A tyrosine on a loop of the target marked one edge of the site, beside a helix and a stretch of leucines and valines interspersed with polar residues. The target was a GH18 domain-containing protein from Bacteroidota, possibly just one domain of it, and the binder was a 93-residue minibinder.

Target sequence: MFPDTFIALNPDKDYKPTSADSVQLYVTQLPSKPYHEIGILYISTKTNRYDAGVVNQNLAILKKVAAKHGADAIIRLDVTDFNIKGVAVSWE

Starting binder sequence: NLIKIEPILKKLAQSSSKRNAWLVLYIFAMFNNLVKRIIKKKDDDDDDDDDDDKKFEKKALKKFIKDLQKMKKNFAPPDQNIISQVISILESN

Folding the sequences together gives this model.
């Protein structure tokens, strides 16, 4: 399994990179403003996936990958034993 | 003190929606990871000095809360509110 993966949902479109710091994560609710899905994100969890410092590192990586591909936010965030996954979105 | 926090966090997760429960349970797993490290240190150290144990426990909890404050900033406001509720519980107990 590759450690970091972005699967583009619109491969013919090229999105201008955004800022990792501006990417917002959504777990409990979907965004209230219009958005479209641009890709699916997977990153490998490191050892000690429940260590708070490691969690913060993993979230930073997730936001960097999302921003590189033009995301404004990540929705449907989910953590498995081996991966953190989510759906990268861009505001309309 | 740490034993008291576990049932409070479990009740918060039970009263939440499915997505809210997921976030609270994940933070609870992070908290349990902290508790396991604290128990491991006590078991490895046969020293009777309760003051040293309390200092380690207090420092570890303070660091965990700091890490949660940092984690919170990544999320949209509704999720930040949930994380803040967990932090408030930890700071109150």
């Amino acid at each position: 399994m590759f450690p970091d993966t972005f699967i583009a949902l619109n491969p013919d479109k090229d999105y201008k990179p955004t800022s990792a710091d501006s990417v917002q994560l959504y777990v409990t609710q979907l965004p209230s403003k219009p958005y479209h899905e641009i890709g699916i994100l997977y990153i490998s969890t490191k050892t000690n996936r429940y260590d708070a410092g490691v969690v913060n590192q993993n979230l930073a990586i997730l936001k960097k990958v999302a921003a590189k591909h033009g995301a404004d936010a990540i929705i449907r965030l989910d953590v498995t034993d081996f991966n953190i996954k989510g759906v990268a979105v861009s505001w309309e | 003190n740490l034993i008291k926090i576990e049932p409070i966090l479990k009740k918060l997760a039970q009263s939440s929606s499915k997505r809210n429960a997921w976030l609270v349970l994940y933070i609870f797993a992070m908290f349990n990871n902290l508790v396991k490290r604290i128990i491991k240190k006590k078991d490895d150290d046969d020293d009777d000095d309760d003051d040293d144990d309390k200092k380690f426990e207090k420092k570890a909890l303070k660091k965990f809360i700091k890490d949660l404050q940092k984690m919170k900033k990544n999320f949209a406001p509704p999720d930040q509110n949930i994380i803040s509720q967990v932090i408030s519980i930890l700071e109150s107990n």

That tyrosine, the target's Tyr50, lay against the binder's second helix. The third helix met the target's Ala52 and Asn56, while the following loop and fourth helix ran along the target's Leu25 to Gln29. All structures and changes in binding came from computation, not measurement. Each variant made one or two swaps in the binder and was compared with the incumbent, the best design up to that point.

Given A29D and D67R, predicted binding dropped sharply. The binder's Ala29 had rested on the target's Tyr50, and its Asp67 had touched the target's Ala52 and shared a backbone hydrogen bond with Asn56. The variant could not be placed reliably on the target. One swap brought a negative charge to an aromatic ring and the other reversed a charge, so either might have been responsible.

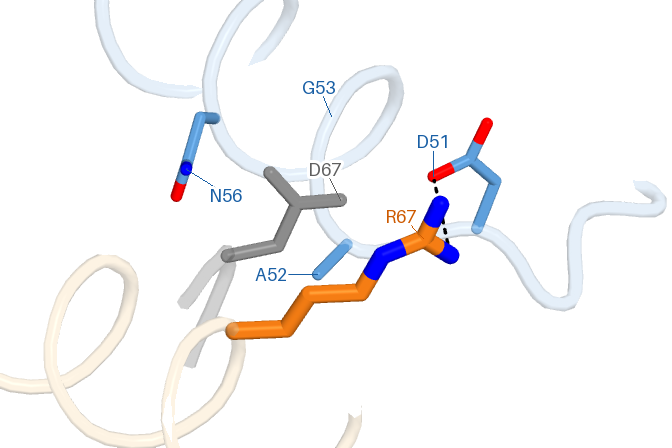
D67R near the target's Asp51, Ala52, Gly53 and Asn56, with the old side chain gray, the new one orange and target residues blue. Each close-up shows one of several predicted models, with close polar atoms joined by dashes; some don't hold up in repeat predictions, and the text doesn't count them.

Once N20H and N74L were in the sequence, predicted affinity was about unchanged. The binder's His20 only grazed the target's Thr28, where asparagine had packed. Leucine at 74 gave up hydrogen bonds to the target's Leu25 and Lys63 and leaned on Leu59 instead. New nonpolar contact may have offset the polar losses.

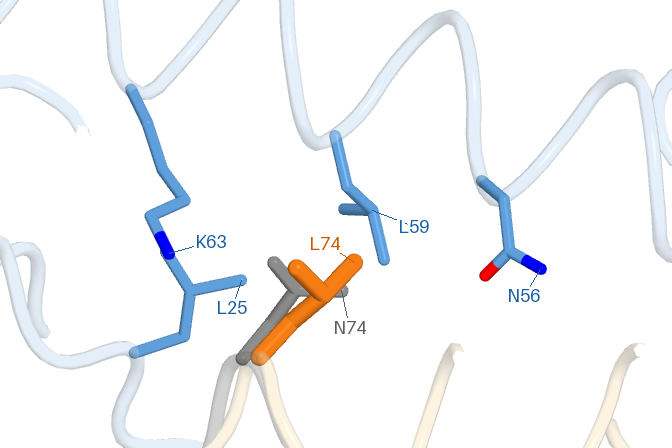
N74L beside the target's Leu25, Asn56, Leu59 and Lys63.

Relative to the incumbent, Y26L made a roughly equivalent binder in the model. The binder's Tyr26 had touched the target's Tyr50, Val55 and Val79 and hydrogen-bonded to the backbone of Arg49. Leucine kept Tyr50 and Val79, suggesting that hydrophobic bulk mattered more here than the hydroxyl.

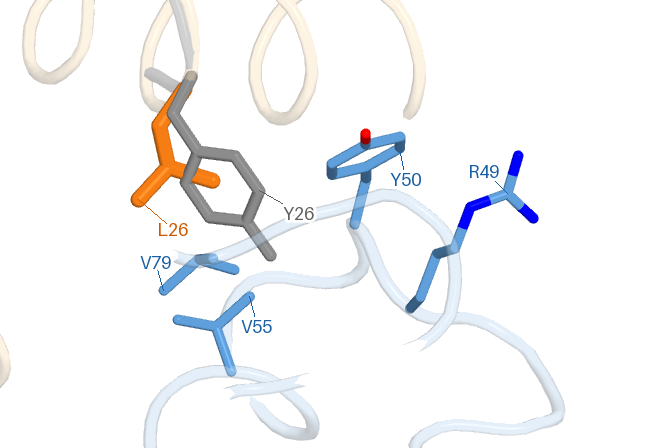
Y26L with the target's Arg49, Tyr50, Val55 and Val79.

Here D79E lowered predicted binding. The binder's Asp79, on the fourth helix, had hydrogen-bonded to the backbone of the target's Val27 and Thr28 and to the threonine side chain. Glutamate kept these bonds and also reached the target's Tyr26 and Gln29, although the binder's Arg19 stopped packing on Val27. The contacts did not readily explain the decline, but a longer side chain may have paid for its reach in strain or lost flexibility.

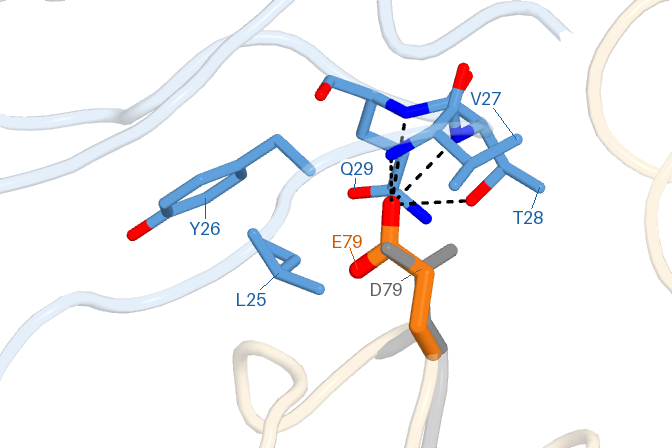
D79E along the target's Leu25 to Gln29.

The swap D79S seemed not to matter for predicted binding. Serine hardly reached the target's Val27, and the aspartate's hydrogen bonds disappeared. The binder's Arg19 also lost its bonds to the target's Val27 and Leu77 while gaining one to Thr28. A well-bonded residue was apparently replaceable, perhaps because stripping water from a carboxylate costs much of what its bonds repay.

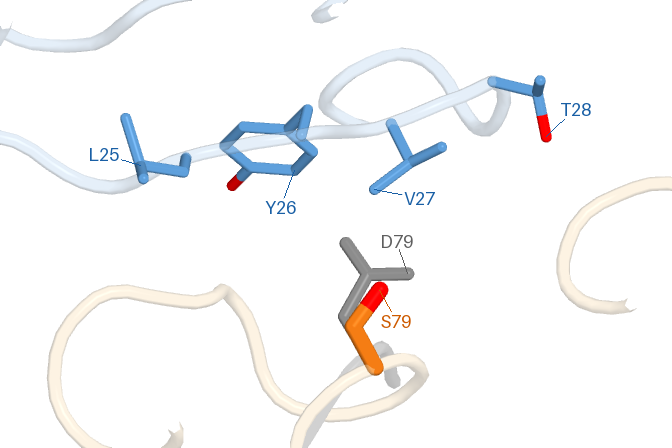
D79S near the target's Leu25, Tyr26, Val27 and Thr28.

After F64R and N74K, the computed affinity was far lower, and no trustworthy complex emerged. On the third helix, the binder's Phe64 had covered the target's Ala52, and its Asn74 had bonded to the target's Leu25 and Lys63. Arginine would put charge on a nonpolar contact, and lysine might repel Lys63. The two effects could not be separated.

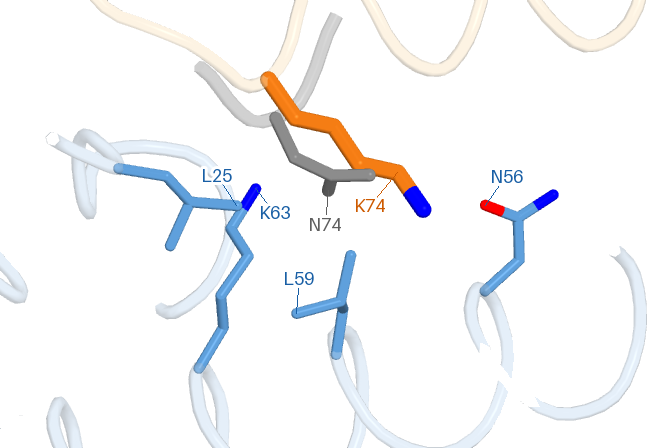
N74K with the target's Leu25, Asn56, Leu59 and Lys63.

With M71F and D79Q, modelled binding fell. The binder's Phe71 kept the methionine's backbone hydrogen bond with the target's Asn56 and added packing on Val55 and Leu59. Glutamine at 79, however, lost the aspartate's bonds and merely brushed the loop, and the binder's Arg19 slipped off the target's Val27 and Thr28. As with glutamate, a longer residue at 79 may have fitted poorly, though it was not tested alone.

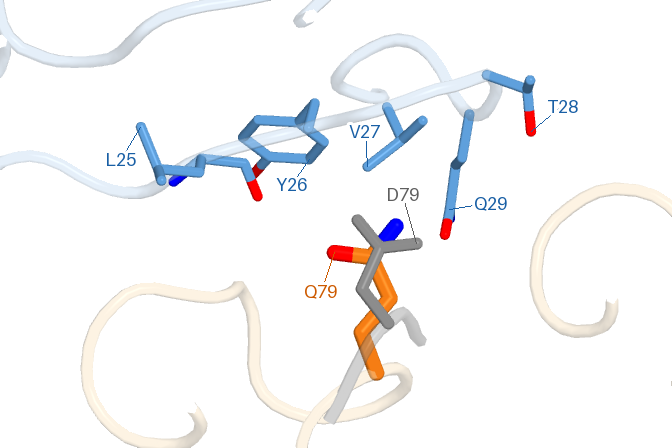
D79Q beside the target's Leu25 to Gln29.

When W22R and M30K entered the sequence, expected affinity was much lower. Both positions lay on the second helix, where Trp22 had covered the target's Val27, Asp78 and Val79, and Met30 had nestled among the target's Tyr50, Ala52 and Val55. The model found no convincing arrangement for the variant. Burying charge against these mostly nonpolar surfaces was a plausible cause.

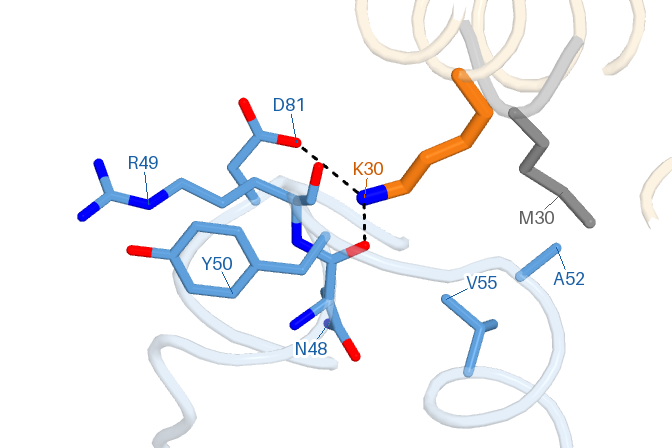
M30K near the target's Tyr50, Ala52 and Val55.

Compared with the incumbent, W22N gave a binder predicted to be about as good. Asparagine made no lasting contact where the tryptophan had lain, and the binder's Arg19 lost its hold on the target's Val27 and Leu77. The contacts did not explain this tolerance. Since the large ring was dispensable, the preceding collapse more likely arose from the added charges or the loss of Met30.

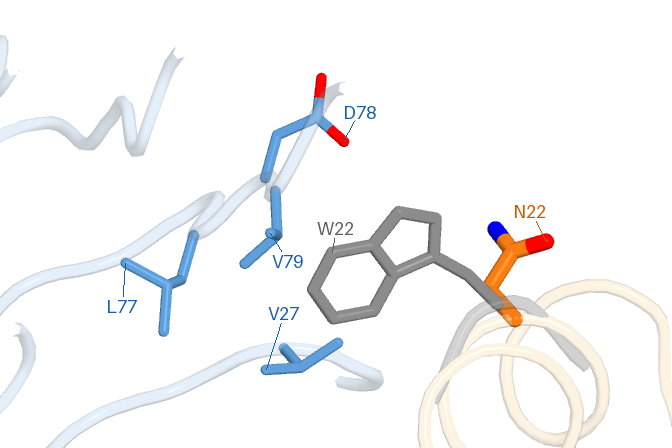
W22N with the target's Val27, Leu77, Asp78 and Val79.

Together, D67W and A76I lowered predicted binding severely, leaving no dependable model of the complex. The binder's Asp67 had sat against the target's Ala52 and Asn56. Its Ala76, in the loop, had paired backbone to backbone with the target's Leu25 and touched the target's Tyr26. Such pairing needs a close approach, which a branched isoleucine could hinder, but the bulky tryptophan was equally suspect.

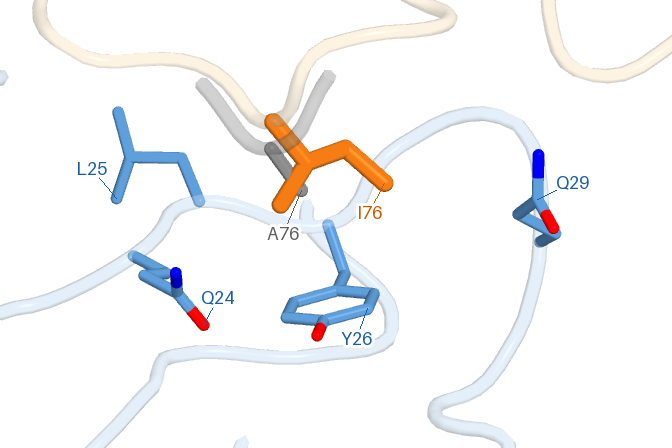
A76I beside the target's Gln24, Leu25, Tyr26 and Gln29.

The pair F64Y and N74D seemed to hurt predicted binding badly, and the binder's placement became uncertain. Tyrosine added a hydroxyl to the ring that had met the target's Ala52. Aspartate put a charge where asparagine had touched the target's Leu25 and Lys63, and any attraction to that lysine was evidently not enough. Again, changing Phe64 and charging position 74 were confounded.

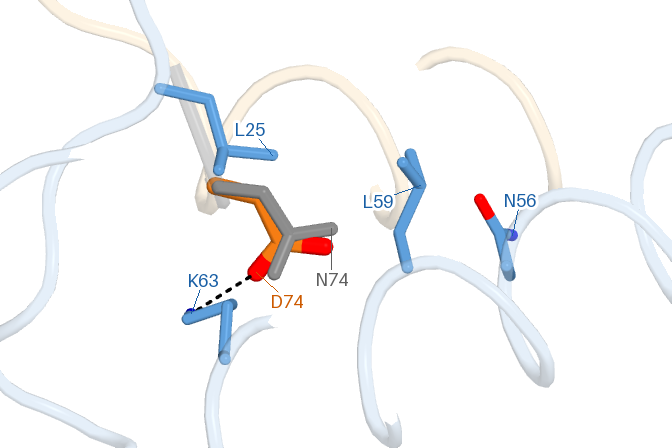
N74D near the target's Leu25, Asn56, Leu59 and Lys63.

After Y26D and I82L, the modelled affinity was lower. The binder's Asp26 formed a salt bridge with the target's Arg49 but abandoned Tyr50, Val55 and Val79, while leucine at 82 lost the isoleucine's contact with the target's Thr28. An exposed ion pair was probably poor compensation for hydrophobic packing, though either swap could have contributed.

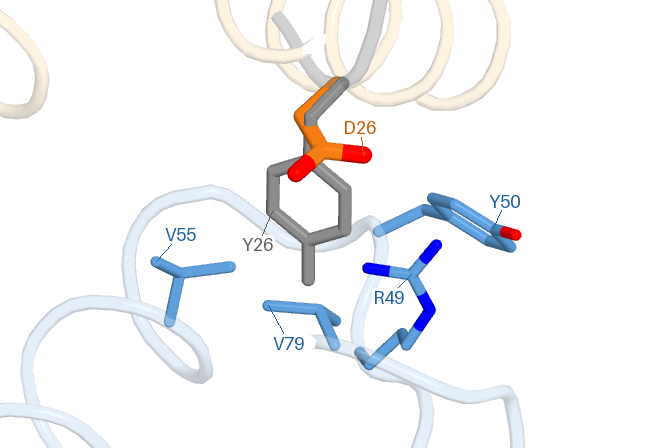
Y26D with the target's Arg49, Tyr50, Val55 and Val79.

Given A29R, predicted binding rose, and this variant became the incumbent. Arginine packed on the target's Tyr50, as alanine had, and the binder's Tyr26 lost its hydrogen bond to the target's Arg49. With no new partner gained, the explanation was tentative: arginine offers a long chain and a flat, positive group that both suit an aromatic ring. The aspartate tried earlier offered neither.

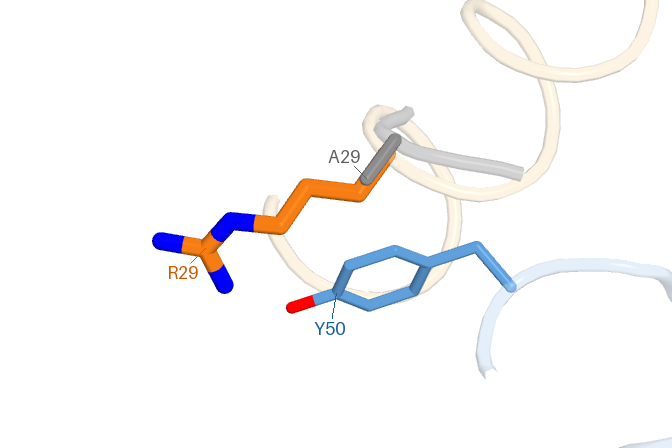
A29R against the target's Tyr50.

Once F75L was in the new incumbent, computed affinity was lower. From the binder's loop, Phe75 had spanned the target's Leu25, Val27, Leu59 and Leu77. Leucine reached only Leu25, and the neighbouring Asn74 lost packing too. Hydrophobic character alone seemed insufficient, since this hollow apparently needed the breadth of the ring.

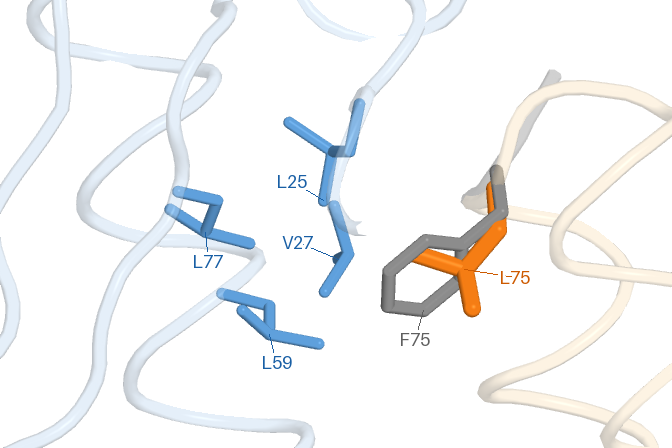
F75L among the target's Leu25, Val27, Leu59 and Leu77.

Relative to the incumbent, M30F and F75Q made a far poorer binder in the prediction, with no credible docked structure. Glutamine put a polar amide in place of the ring that had filled the target's leucine-rich hollow. At 30, a rigid ring replaced the flexible methionine beside the target's Tyr50, Ala52 and Val55. The F75L result made position 75 a likely contributor, without clearing the other swap.

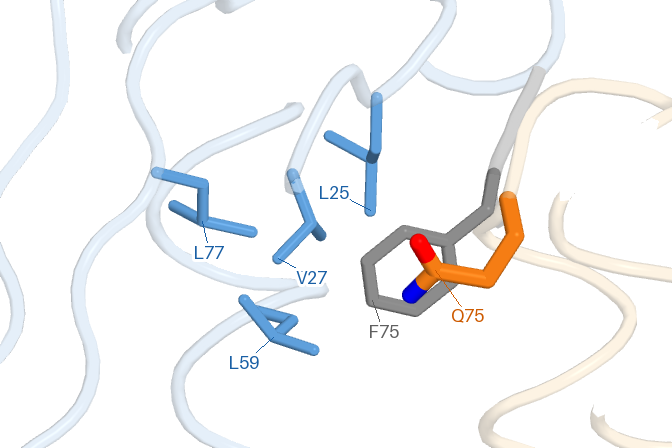
F75Q with the target's Leu25, Val27, Leu59 and Leu77.

Here M71F and P78D raised predicted binding, and both were carried forward. In the incumbent, Met71 had touched the target's Val55; phenylalanine extended that packing to Leu59 and kept the backbone bond with Asn56. At the start of the fourth helix, the binder's Asp78 hydrogen-bonded to the target's Gln29, which proline had only rested against. Neither swap could take sole credit, but the gain strengthened the suspicion that glutamine had been the liability when M71F accompanied D79Q.

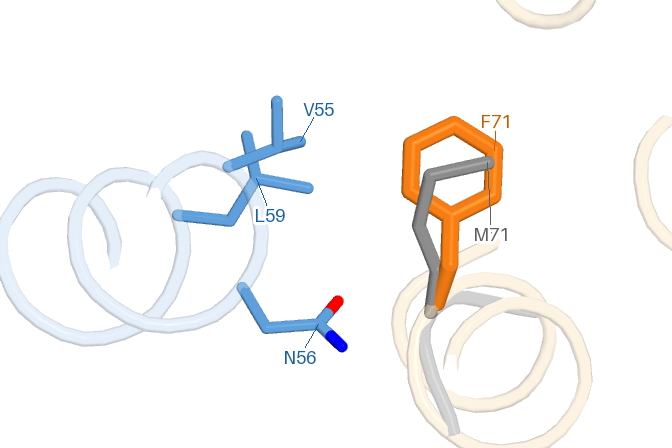
M71F beside the target's Val55, Asn56 and Leu59.

The combination of K4T and N20E seemed to help predicted binding, and both swaps joined the incumbent. Position 4, on the binder's first helix, had no sustained target contact before or after, and Glu20 packed on the target's Thr28 as asparagine had. The contacts left the gain unexplained. Both swaps made the binder more negative, so charge balance may have played a part.

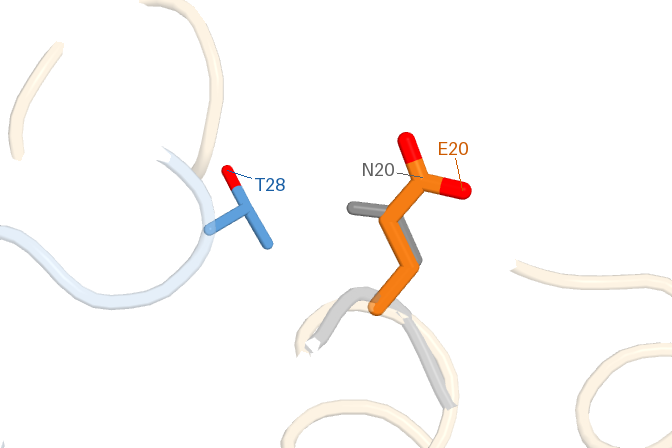
N20E next to the target's Thr28.

After F28L, the predicted affinity was higher, and the swap was kept. Position 28 belonged to the binder's second helix, but neither phenylalanine nor leucine there made steady contact with the target. The effect was presumably indirect, perhaps through better seating of the helix that carried Tyr26, Arg29 and Met30.

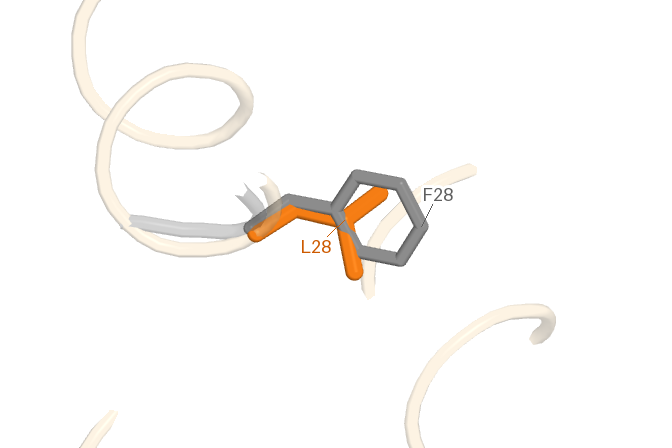
F28L, with no target residue close enough to be drawn.

With W22M and N74S, predicted binding stayed about level, and the incumbent stood. Methionine kept the tryptophan's contacts with the target's Asp78 and Val79 but lost Val27 and Leu77. Serine preserved the asparagine's hydrogen bonds to the target's Leu25 and Lys63, while the binder's Asp78 lost its bond to the target's Gln29. The result agreed with the earlier tolerance of uncharged replacements at 22 and 74.

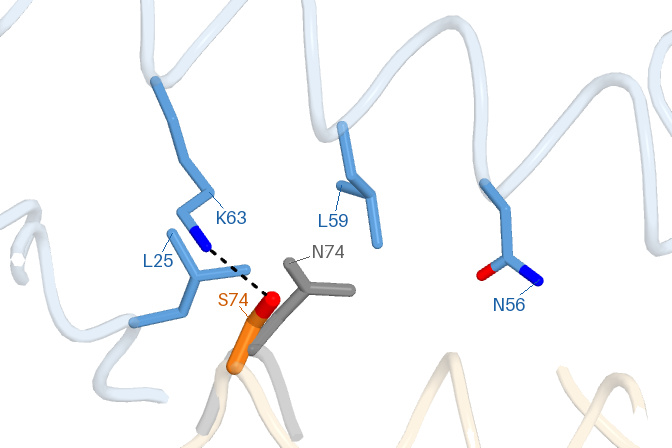
N74S near the target's Leu25, Asn56, Leu59 and Lys63.

The best design overall carried K4T, N20E, F28L, A29R, M71F and P78D. It was predicted to bind far better than the starting design, with a confidently modelled interface.

Final binder sequence: NLITIEPILKKLAQSSSKREAWLVLYILRMFNNLVKRIIKKKDDDDDDDDDDDKKFEKKALKKFIKDLQKFKKNFAPDDQNIISQVISILESN

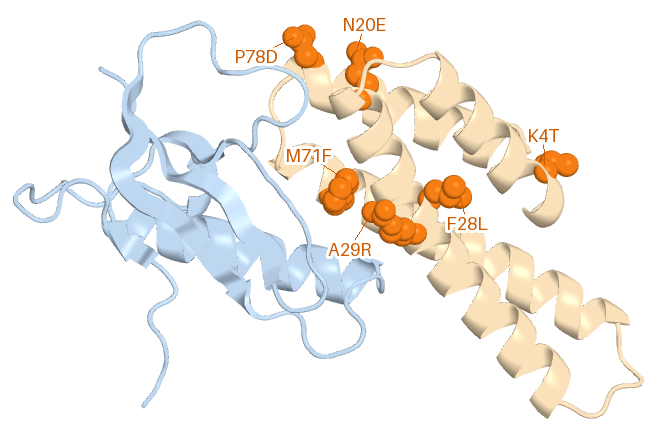
The final complex, with the target pale blue, the binder pale orange and the side chains that differ from the start as orange spheres.

The predictions favored a binder that covered the target's nonpolar surface well. The clearest case was the binder's Phe75, over the target's Leu25, Val27, Leu59 and Leu77, where even leucine fell short. Around the target's Tyr50, they favored arginine at binder position 29 and a hydrophobic tyrosine or leucine at 26. Phenylalanine at 71, against the target's Val55 and Leu59, and aspartate at 78, facing the target's Gln29, were favored as a pair. Away from the contacts, leucine was preferred at 28, and Thr4 with Glu20 also helped.

The binder's Met30, Phe64, Asp67 and Ala76 looked safest left alone, although each was changed only in double swaps that fared very badly. Its Arg19, bonded to the target's backbone, and Arg37, paired with the target's Asp51, were never varied. There was more freedom at 22 and 74, which accepted several uncharged residues, and at 79, where short aspartate or serine served. The changes to avoid, by these predictions, were a smaller or polar residue at 75, a longer one at 79 and, less certainly, new charges at 22, 26, 30, 64 or 74.